This example concerns a 63-residue minibinder against MshI, an MSHA biogenesis protein from Ferrimonas; the target sequence may be one domain of it.

Target sequence: MALFSKKQAQSSVLGGFVDGNLCYLATDSLAFTPAQINSVDSWKAALASLPKRGIGLRLALSSELYEVISIDRPNVEENELSAALTWAVKDLTNIPLEHQLIDYFELKHQPSGAPKLQVVVTDKRRIQPMVLALDKLKITPELITIEELALTNLLANEPTPQMLLCQTQEQSLNLVVSMEGEFVFNRPISGIEFKEGQTELDRQMQFDSLILEMQRSLDYLDRQLRLAPPTALSLLLPVDIQQWLAPQIQTMFDLPVSSLTSLDRSVQHNLALAASLESLEVRDEA
Starting binder sequence: MPAYAKRARKVLDELEAKLSEEEYLAFLKEMFDKYGVGYLPIRNSKKIHEEIIKAAEEVIKKR

The site combines a target helix (Lys124 to Asp135), neighbouring strands (Leu101 to Phe105, Val120, Thr122, Ile144 to Ile146) and a loop (Lys138 to Leu143). It offers greasy surface edged with charge. The binder meets it with three helices and the loop between the second and third. Structures and binding outcomes alike come from a structure prediction model, not from measurement. Each candidate is compared with the incumbent, the best design so far.

Problem: Glu16 is on the binder's helix 1 and Tyr24 on its helix 2. Do the swaps E16T and Y24F impair predicted binding to the target?
Solution: Yes, binding is predicted to be badly impaired, and the starting design stays the incumbent. There, Glu16 forms a salt bridge with target Lys138, and Tyr24 hydrogen-bonds to target Asp135. Threonine has no charge and phenylalanine no hydroxyl, so both polar links probably go. The candidate has no reliable pose to confirm this, and the two swaps can't be separated.

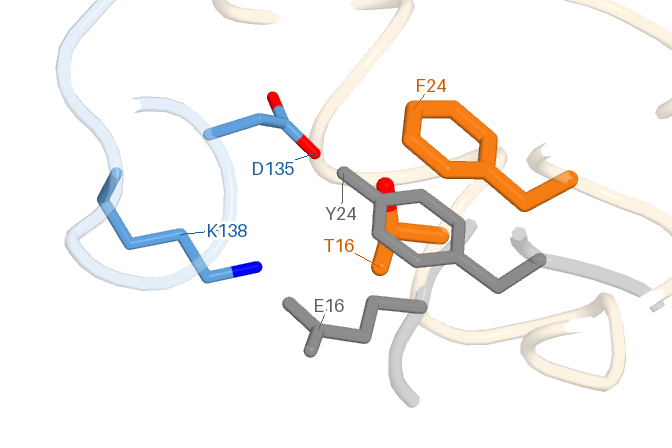
Swaps E16T and Y24F near target Asp135 and Lys138, with the old side chains in gray, the new in orange and the target's residues in blue. Only one of the repeated predictions is pictured each time, with dashes for its possible hydrogen bonds; the text goes by what most predictions agree on, which may be fewer bonds.

Problem: Arg9 is on helix 1 and Phe32 on helix 2. Would the R9K, F32L candidate be predicted to bind less well than the incumbent?
Solution: Yes, far less well, so the incumbent stays. Its Arg9 pairs with target Asp135 and hydrogen-bonds to Thr140, while Phe32 covers Leu101, Lys124, Ile127, Gln128 and Val131. Lysine keeps the charge but has fewer hydrogen-bonding groups, and leucine lacks the aromatic ring. Either loss may matter; no trustworthy pose shows which.

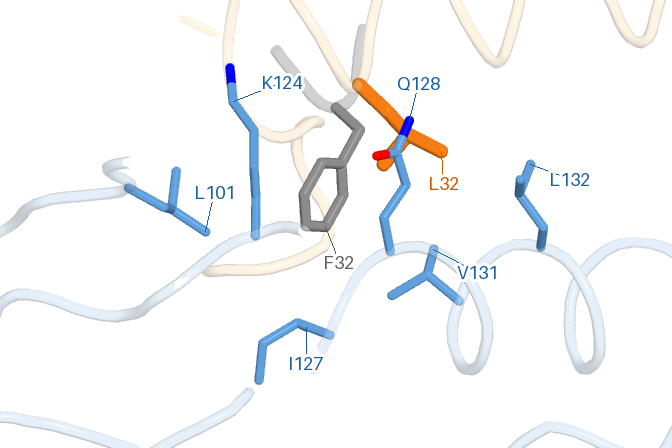
Swap F32L beside target Leu101, Lys124, Ile127, Gln128, Val131 and Leu132.

Problem: Pro41 is in the loop before helix 3, and Lys46 is on that helix. Would swapping the incumbent for the P41S, K46R candidate improve the predicted hit?
Solution: Yes, a predicted improvement, and both swaps carry forward. Pro41 makes only slight contact with the target; Ser41 hydrogen-bonds with the backbone of Ile144, through its own backbone and its side chain. Lys46 has no steady contact, whereas Arg46 lies against Asp284 and reaches it with a backbone hydrogen bond. Proline has no backbone NH to offer, which may be part of the reason.

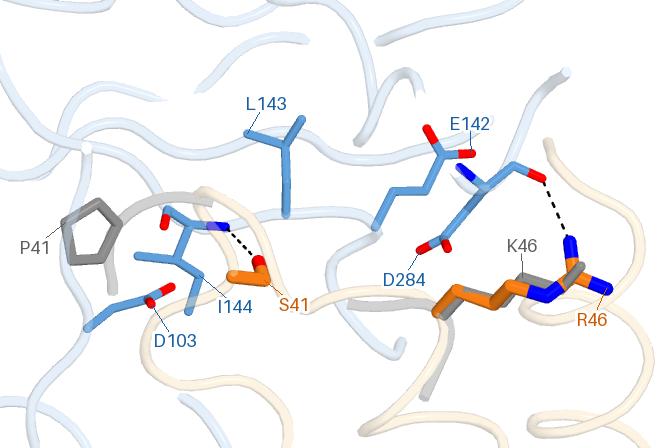
Swaps P41S and K46R near target Asp103, Glu142, Leu143, Ile144 and Asp284, with the old binder laid onto the new pose.

Problem: Leu28 is on helix 2, facing the target's helix. Does L28K favour predicted binding or disfavour it?
Solution: It strongly disfavours it, by prediction, and the incumbent stays. Leu28 rests against target Leu132 and Asp135. Lysine could in principle attract the aspartate, but its charge suits Leu132 poorly, which may be what costs the design. The model gives no dependable pose for the candidate, so the new contacts remain unknown.

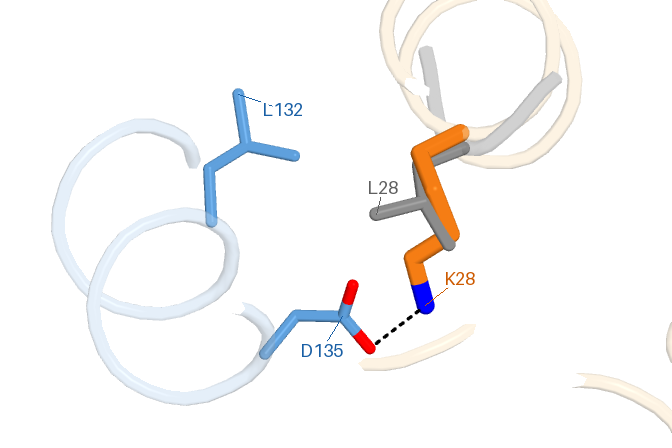
Swap L28K beside target Leu132 and Asp135.

Problem: Lys29 and Ile53 are on helices 2 and 3. Assume K29E and I53V are introduced. Is binding to the target predicted to drop?
Solution: Yes, it is predicted to drop, and the incumbent stays. Lys29 lies along target Leu132; Glu29 only grazes Gln128. Binder Leu25 also loses its contact with Leu132, and Arg43 its salt bridge with Asp103. Residue 53 has no steady target contact before or after, so the visible losses point towards K29E, though the pair is not separated.

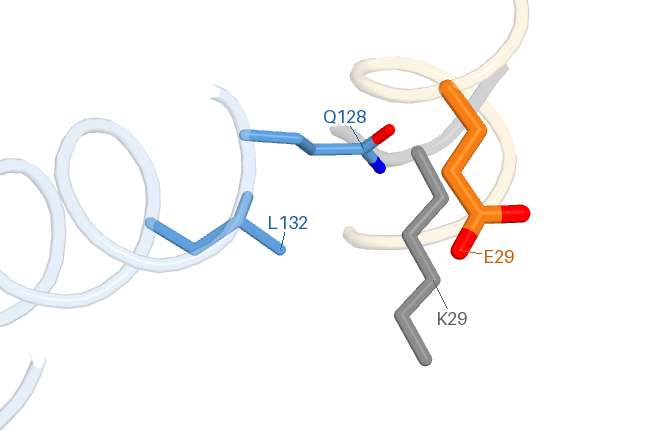
Swap K29E beside target Gln128 and Leu132.

Problem: Met1 is at the start of the chain, and Arg9 is on helix 1. Do M1L and R9L impair predicted binding?
Solution: Yes, severe impairment is predicted, and neither swap is kept. Met1 touches target Glu142, while Arg9 holds Asp135 by a salt bridge, hydrogen-bonds to Thr140 and lies over Lys138. Leucine can neither pair with the aspartate nor hydrogen-bond through its side chain, a likely reason for the fall. No firm pose emerges, and M1L may contribute.

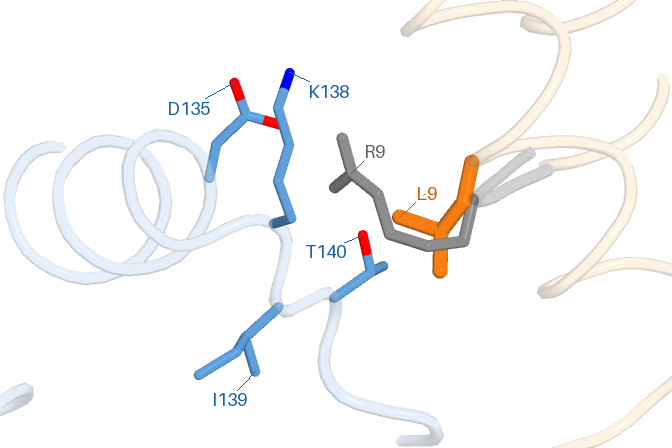
Swap R9L near target Asp135, Lys138, Ile139 and Thr140.

Problem: Leu40 is in the loop and Arg43 at the start of helix 3. Would the L40E, R43P candidate be predicted to bind less well than the incumbent?
Solution: Yes, far less well, and the incumbent stays. Leu40 nestles among target Ile102, Asp103, Val120 and Thr122; Glu40 keeps only faint contact with Asp103 and Ile144. Arg43 pairs with Glu78 and Asp103 and hydrogen-bonds to Tyr104, all of which Pro43 loses. The pose shifts too, and Ser41 loses its bonds to Ile144. A negative charge near Asp103 and the loss of a positive one both look unfavourable.

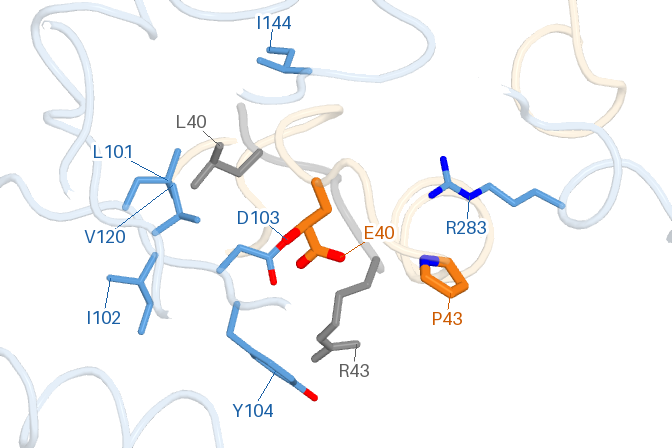
Swaps L40E and R43P near target Leu101, Ile102, Asp103, Tyr104, Val120, Ile144 and Arg283.

Problem: Asn44 is on helix 3. Would swapping the incumbent for the N44T candidate improve the predicted hit?
Solution: No, a predicted setback, and asparagine stays. Residue 44 loses a backbone hydrogen bond to target Glu281, and Thr44 merely brushes Asp103. Contact with Leu101 passes from Phe32 to Leu40. The lost hydrogen bond is a plausible cause, and here N44T acts alone.

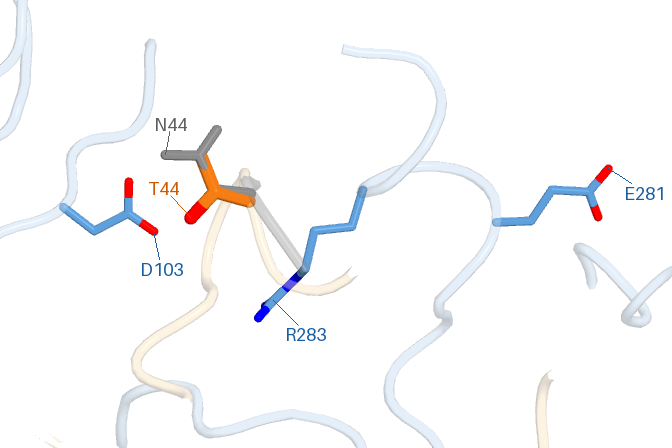
Swap N44T near target Asp103, Glu281 and Arg283.

Problem: Arg9 and Glu16 are both on helix 1. Do R9K and E16D together favour predicted binding or disfavour it?
Solution: They strongly disfavour it, by prediction, so the incumbent stays. Both swaps keep the charge: Arg9 faces target Asp135, and Glu16 pairs with Lys138. Aspartate is shorter than glutamate, and lysine has fewer hydrogen-bonding groups than arginine, so charge alone may not be enough. No reliable pose is available to test that.

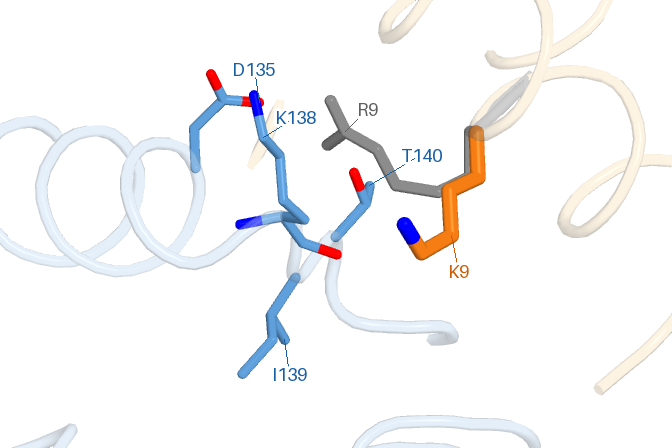
Swap R9K near target Asp135, Lys138, Ile139 and Thr140, with the variant laid onto the earlier design's pose.

Problem: Gly38 is in the loop and His49 on helix 3. Assume G38F and H49F are introduced. Is binding to the target predicted to drop?
Solution: No, it is predicted to rise, and both swaps carry forward. Gly38 has no side chain and only skims target Val131, Pro141 and Ile144; His49 is similarly light on Thr140, Pro141 and Glu142. Phe38 and Phe49 both settle against Thr140. Added aromatic surface probably helps, though the share of each is unknown.

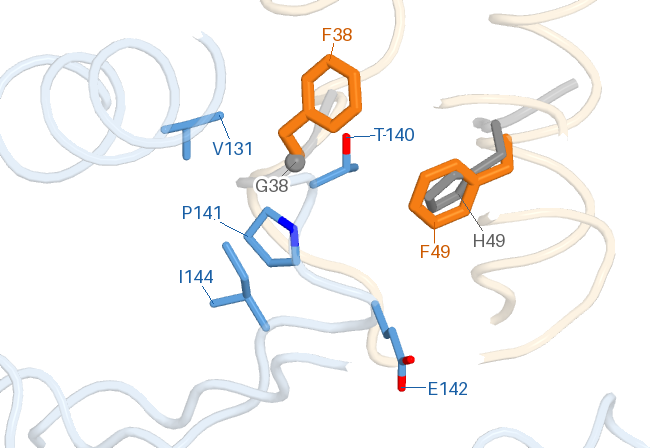
Swaps G38F and H49F near target Val131, Thr140, Pro141, Glu142 and Ile144.

Problem: Lys29 is on helix 2 and Asn44 on helix 3. Do K29E and N44T together impair predicted binding?
Solution: Yes, impairment is predicted, and the incumbent stays. Lys29 now has only light contact with target Gln128 and Leu132, and Glu29 keeps just the first. Asn44 grazes Val282; Thr44 touches nothing steadily. Arg43 gains a hydrogen bond to Tyr104, evidently not enough to compensate. These contact changes are small, so they explain the drop only in part.

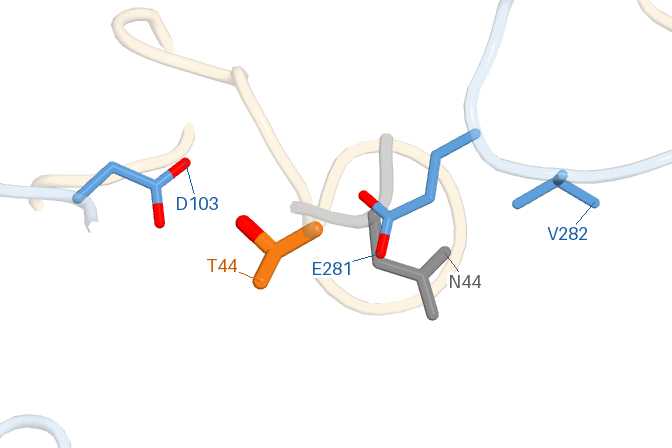
Swap N44T near target Asp103, Glu281 and Val282.

Problem: Ser45 is on helix 3. Would the S45A candidate be predicted to bind less well than the incumbent?
Solution: No, it is predicted to bind better, and Ala45 carries forward. Residue 45 itself goes from light contact with target Glu142, Leu143 and Leu280 to light contact with Glu142 alone. The pose shifts, however: Asp13 gains a salt bridge with Lys138, and Lys29 and Phe32 close on Leu132, while Ser41 loses its side-chain bond to Ile144. The benefit seems to come from this rearrangement, not from alanine's own contacts.

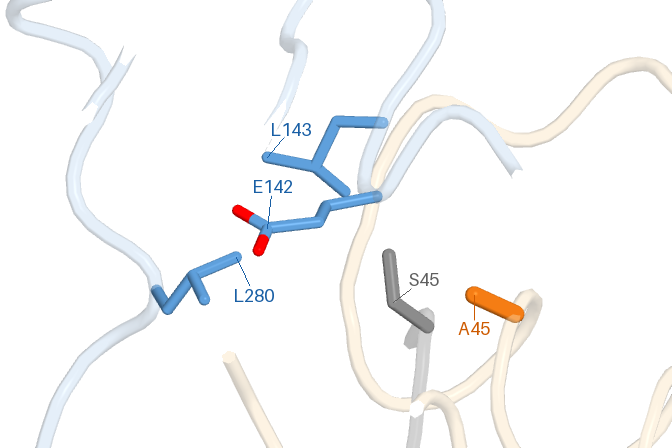
Swap S45A near target Glu142, Leu143 and Leu280.

Problem: Leu28 is on helix 2 and Leu40 in the loop. Would swapping the incumbent for the L28R, L40V candidate improve the predicted hit?
Solution: No, a large predicted setback, and both leucines stay. Arg28 gains a salt bridge with target Asp135 but gives up Leu132. Val40, a smaller side chain, keeps Asp103 and Phe105 but leaves Tyr104, Val120 and Thr145. The Asp13 to Lys138 salt bridge also disappears. The new ion pair apparently doesn't repay the lost greasy contact.

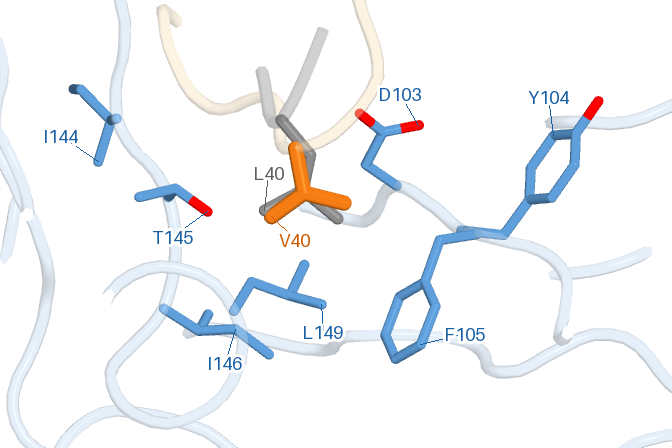
Swap L40V near target Asp103, Tyr104, Phe105, Ile144, Thr145, Ile146 and Leu149.

Problem: Asp13 is on helix 1 and Phe32 on helix 2. Do D13N and F32Y favour predicted binding or disfavour it?
Solution: They favour it, by prediction, and both carry forward. Asn13 gives up the salt bridge with target Lys138 and barely reaches it. Tyr32 covers the same residues as Phe32: Gln128, Val131 and Leu132. The contacts therefore don't explain the gain; they show only that tyrosine keeps the aromatic packing.

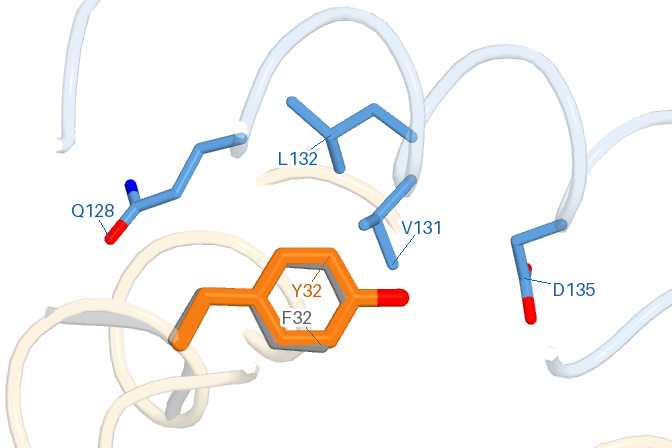
Swap F32Y near target Gln128, Val131, Leu132 and Asp135.

Problem: Arg9 is on helix 1 and Asn44 on helix 3. Assume R9K and N44H are introduced. Is binding to the target predicted to drop?
Solution: Yes, it is predicted to drop, and the incumbent stays. Arg9 has a salt bridge with target Asp135 and hydrogen bonds to Thr140 and the backbone of Lys138; Lys9 only grazes Lys138. His44 keeps the hydrogen bond to Asp103 and adds contact with Tyr104. The visible loss is thus at residue 9, probably because lysine cannot match arginine's several hydrogen bonds.

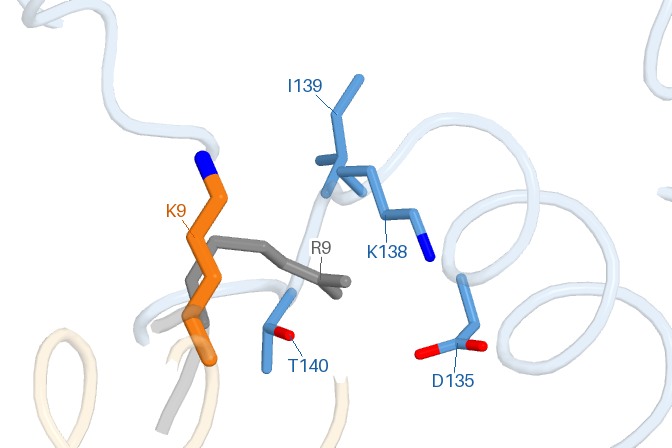
Swap R9K near target Asp135, Lys138, Ile139 and Thr140.

The overall best is therefore the candidate that introduced D13N and F32Y, which also carries P41S, K46R, G38F, H49F and S45A. It is predicted to bind far better than the starting design.

Final binder sequence: MPAYAKRARKVLNELEAKLSEEEYLAFLKEMYDKYGVFYLSIRNARKIFEEIIKAAEEVIKKR

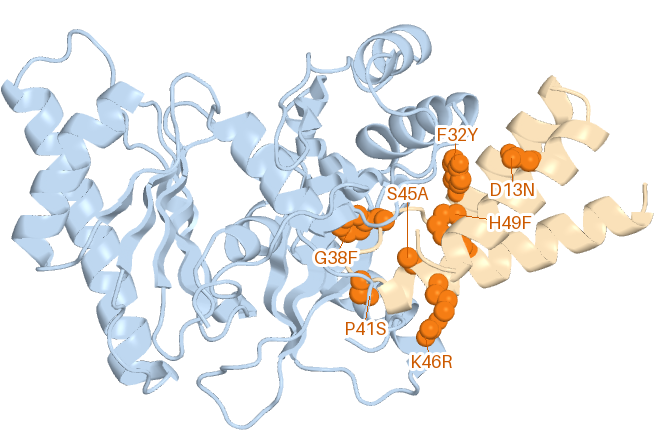
The whole final complex, with the target in pale blue, the binder in pale orange and the side chains that differ from the start as orange spheres.

Problem: What does this target want from a binder?
Solution: The predictions favor arginine at binder position 9, against target Asp135, Lys138 and Thr140; every candidate with lysine or leucine there falls, though always alongside another swap. They favor leucine at 28, against Leu132 and Asp135: lysine fails alone, and arginine fails in a pair. Position 32 suits an aromatic ring over Gln128, Val131 and Leu132, and position 40 a full-sized greasy side chain among the strands around Asp103 and Phe105. In the final model Phe38 fills a greasy patch that includes Leu101, Ile102 and Val120, and Arg46 pairs with Asp284. Asparagine is the safer choice at 44, since threonine loses ground even alone. Keeping Glu16, Tyr24, Lys29 and Arg43 also looks wise, though their swaps were only tried in pairs. What to avoid is charge in place of grease at 28 or 40, and trading arginine for lysine at 9 as if charge were all that counted.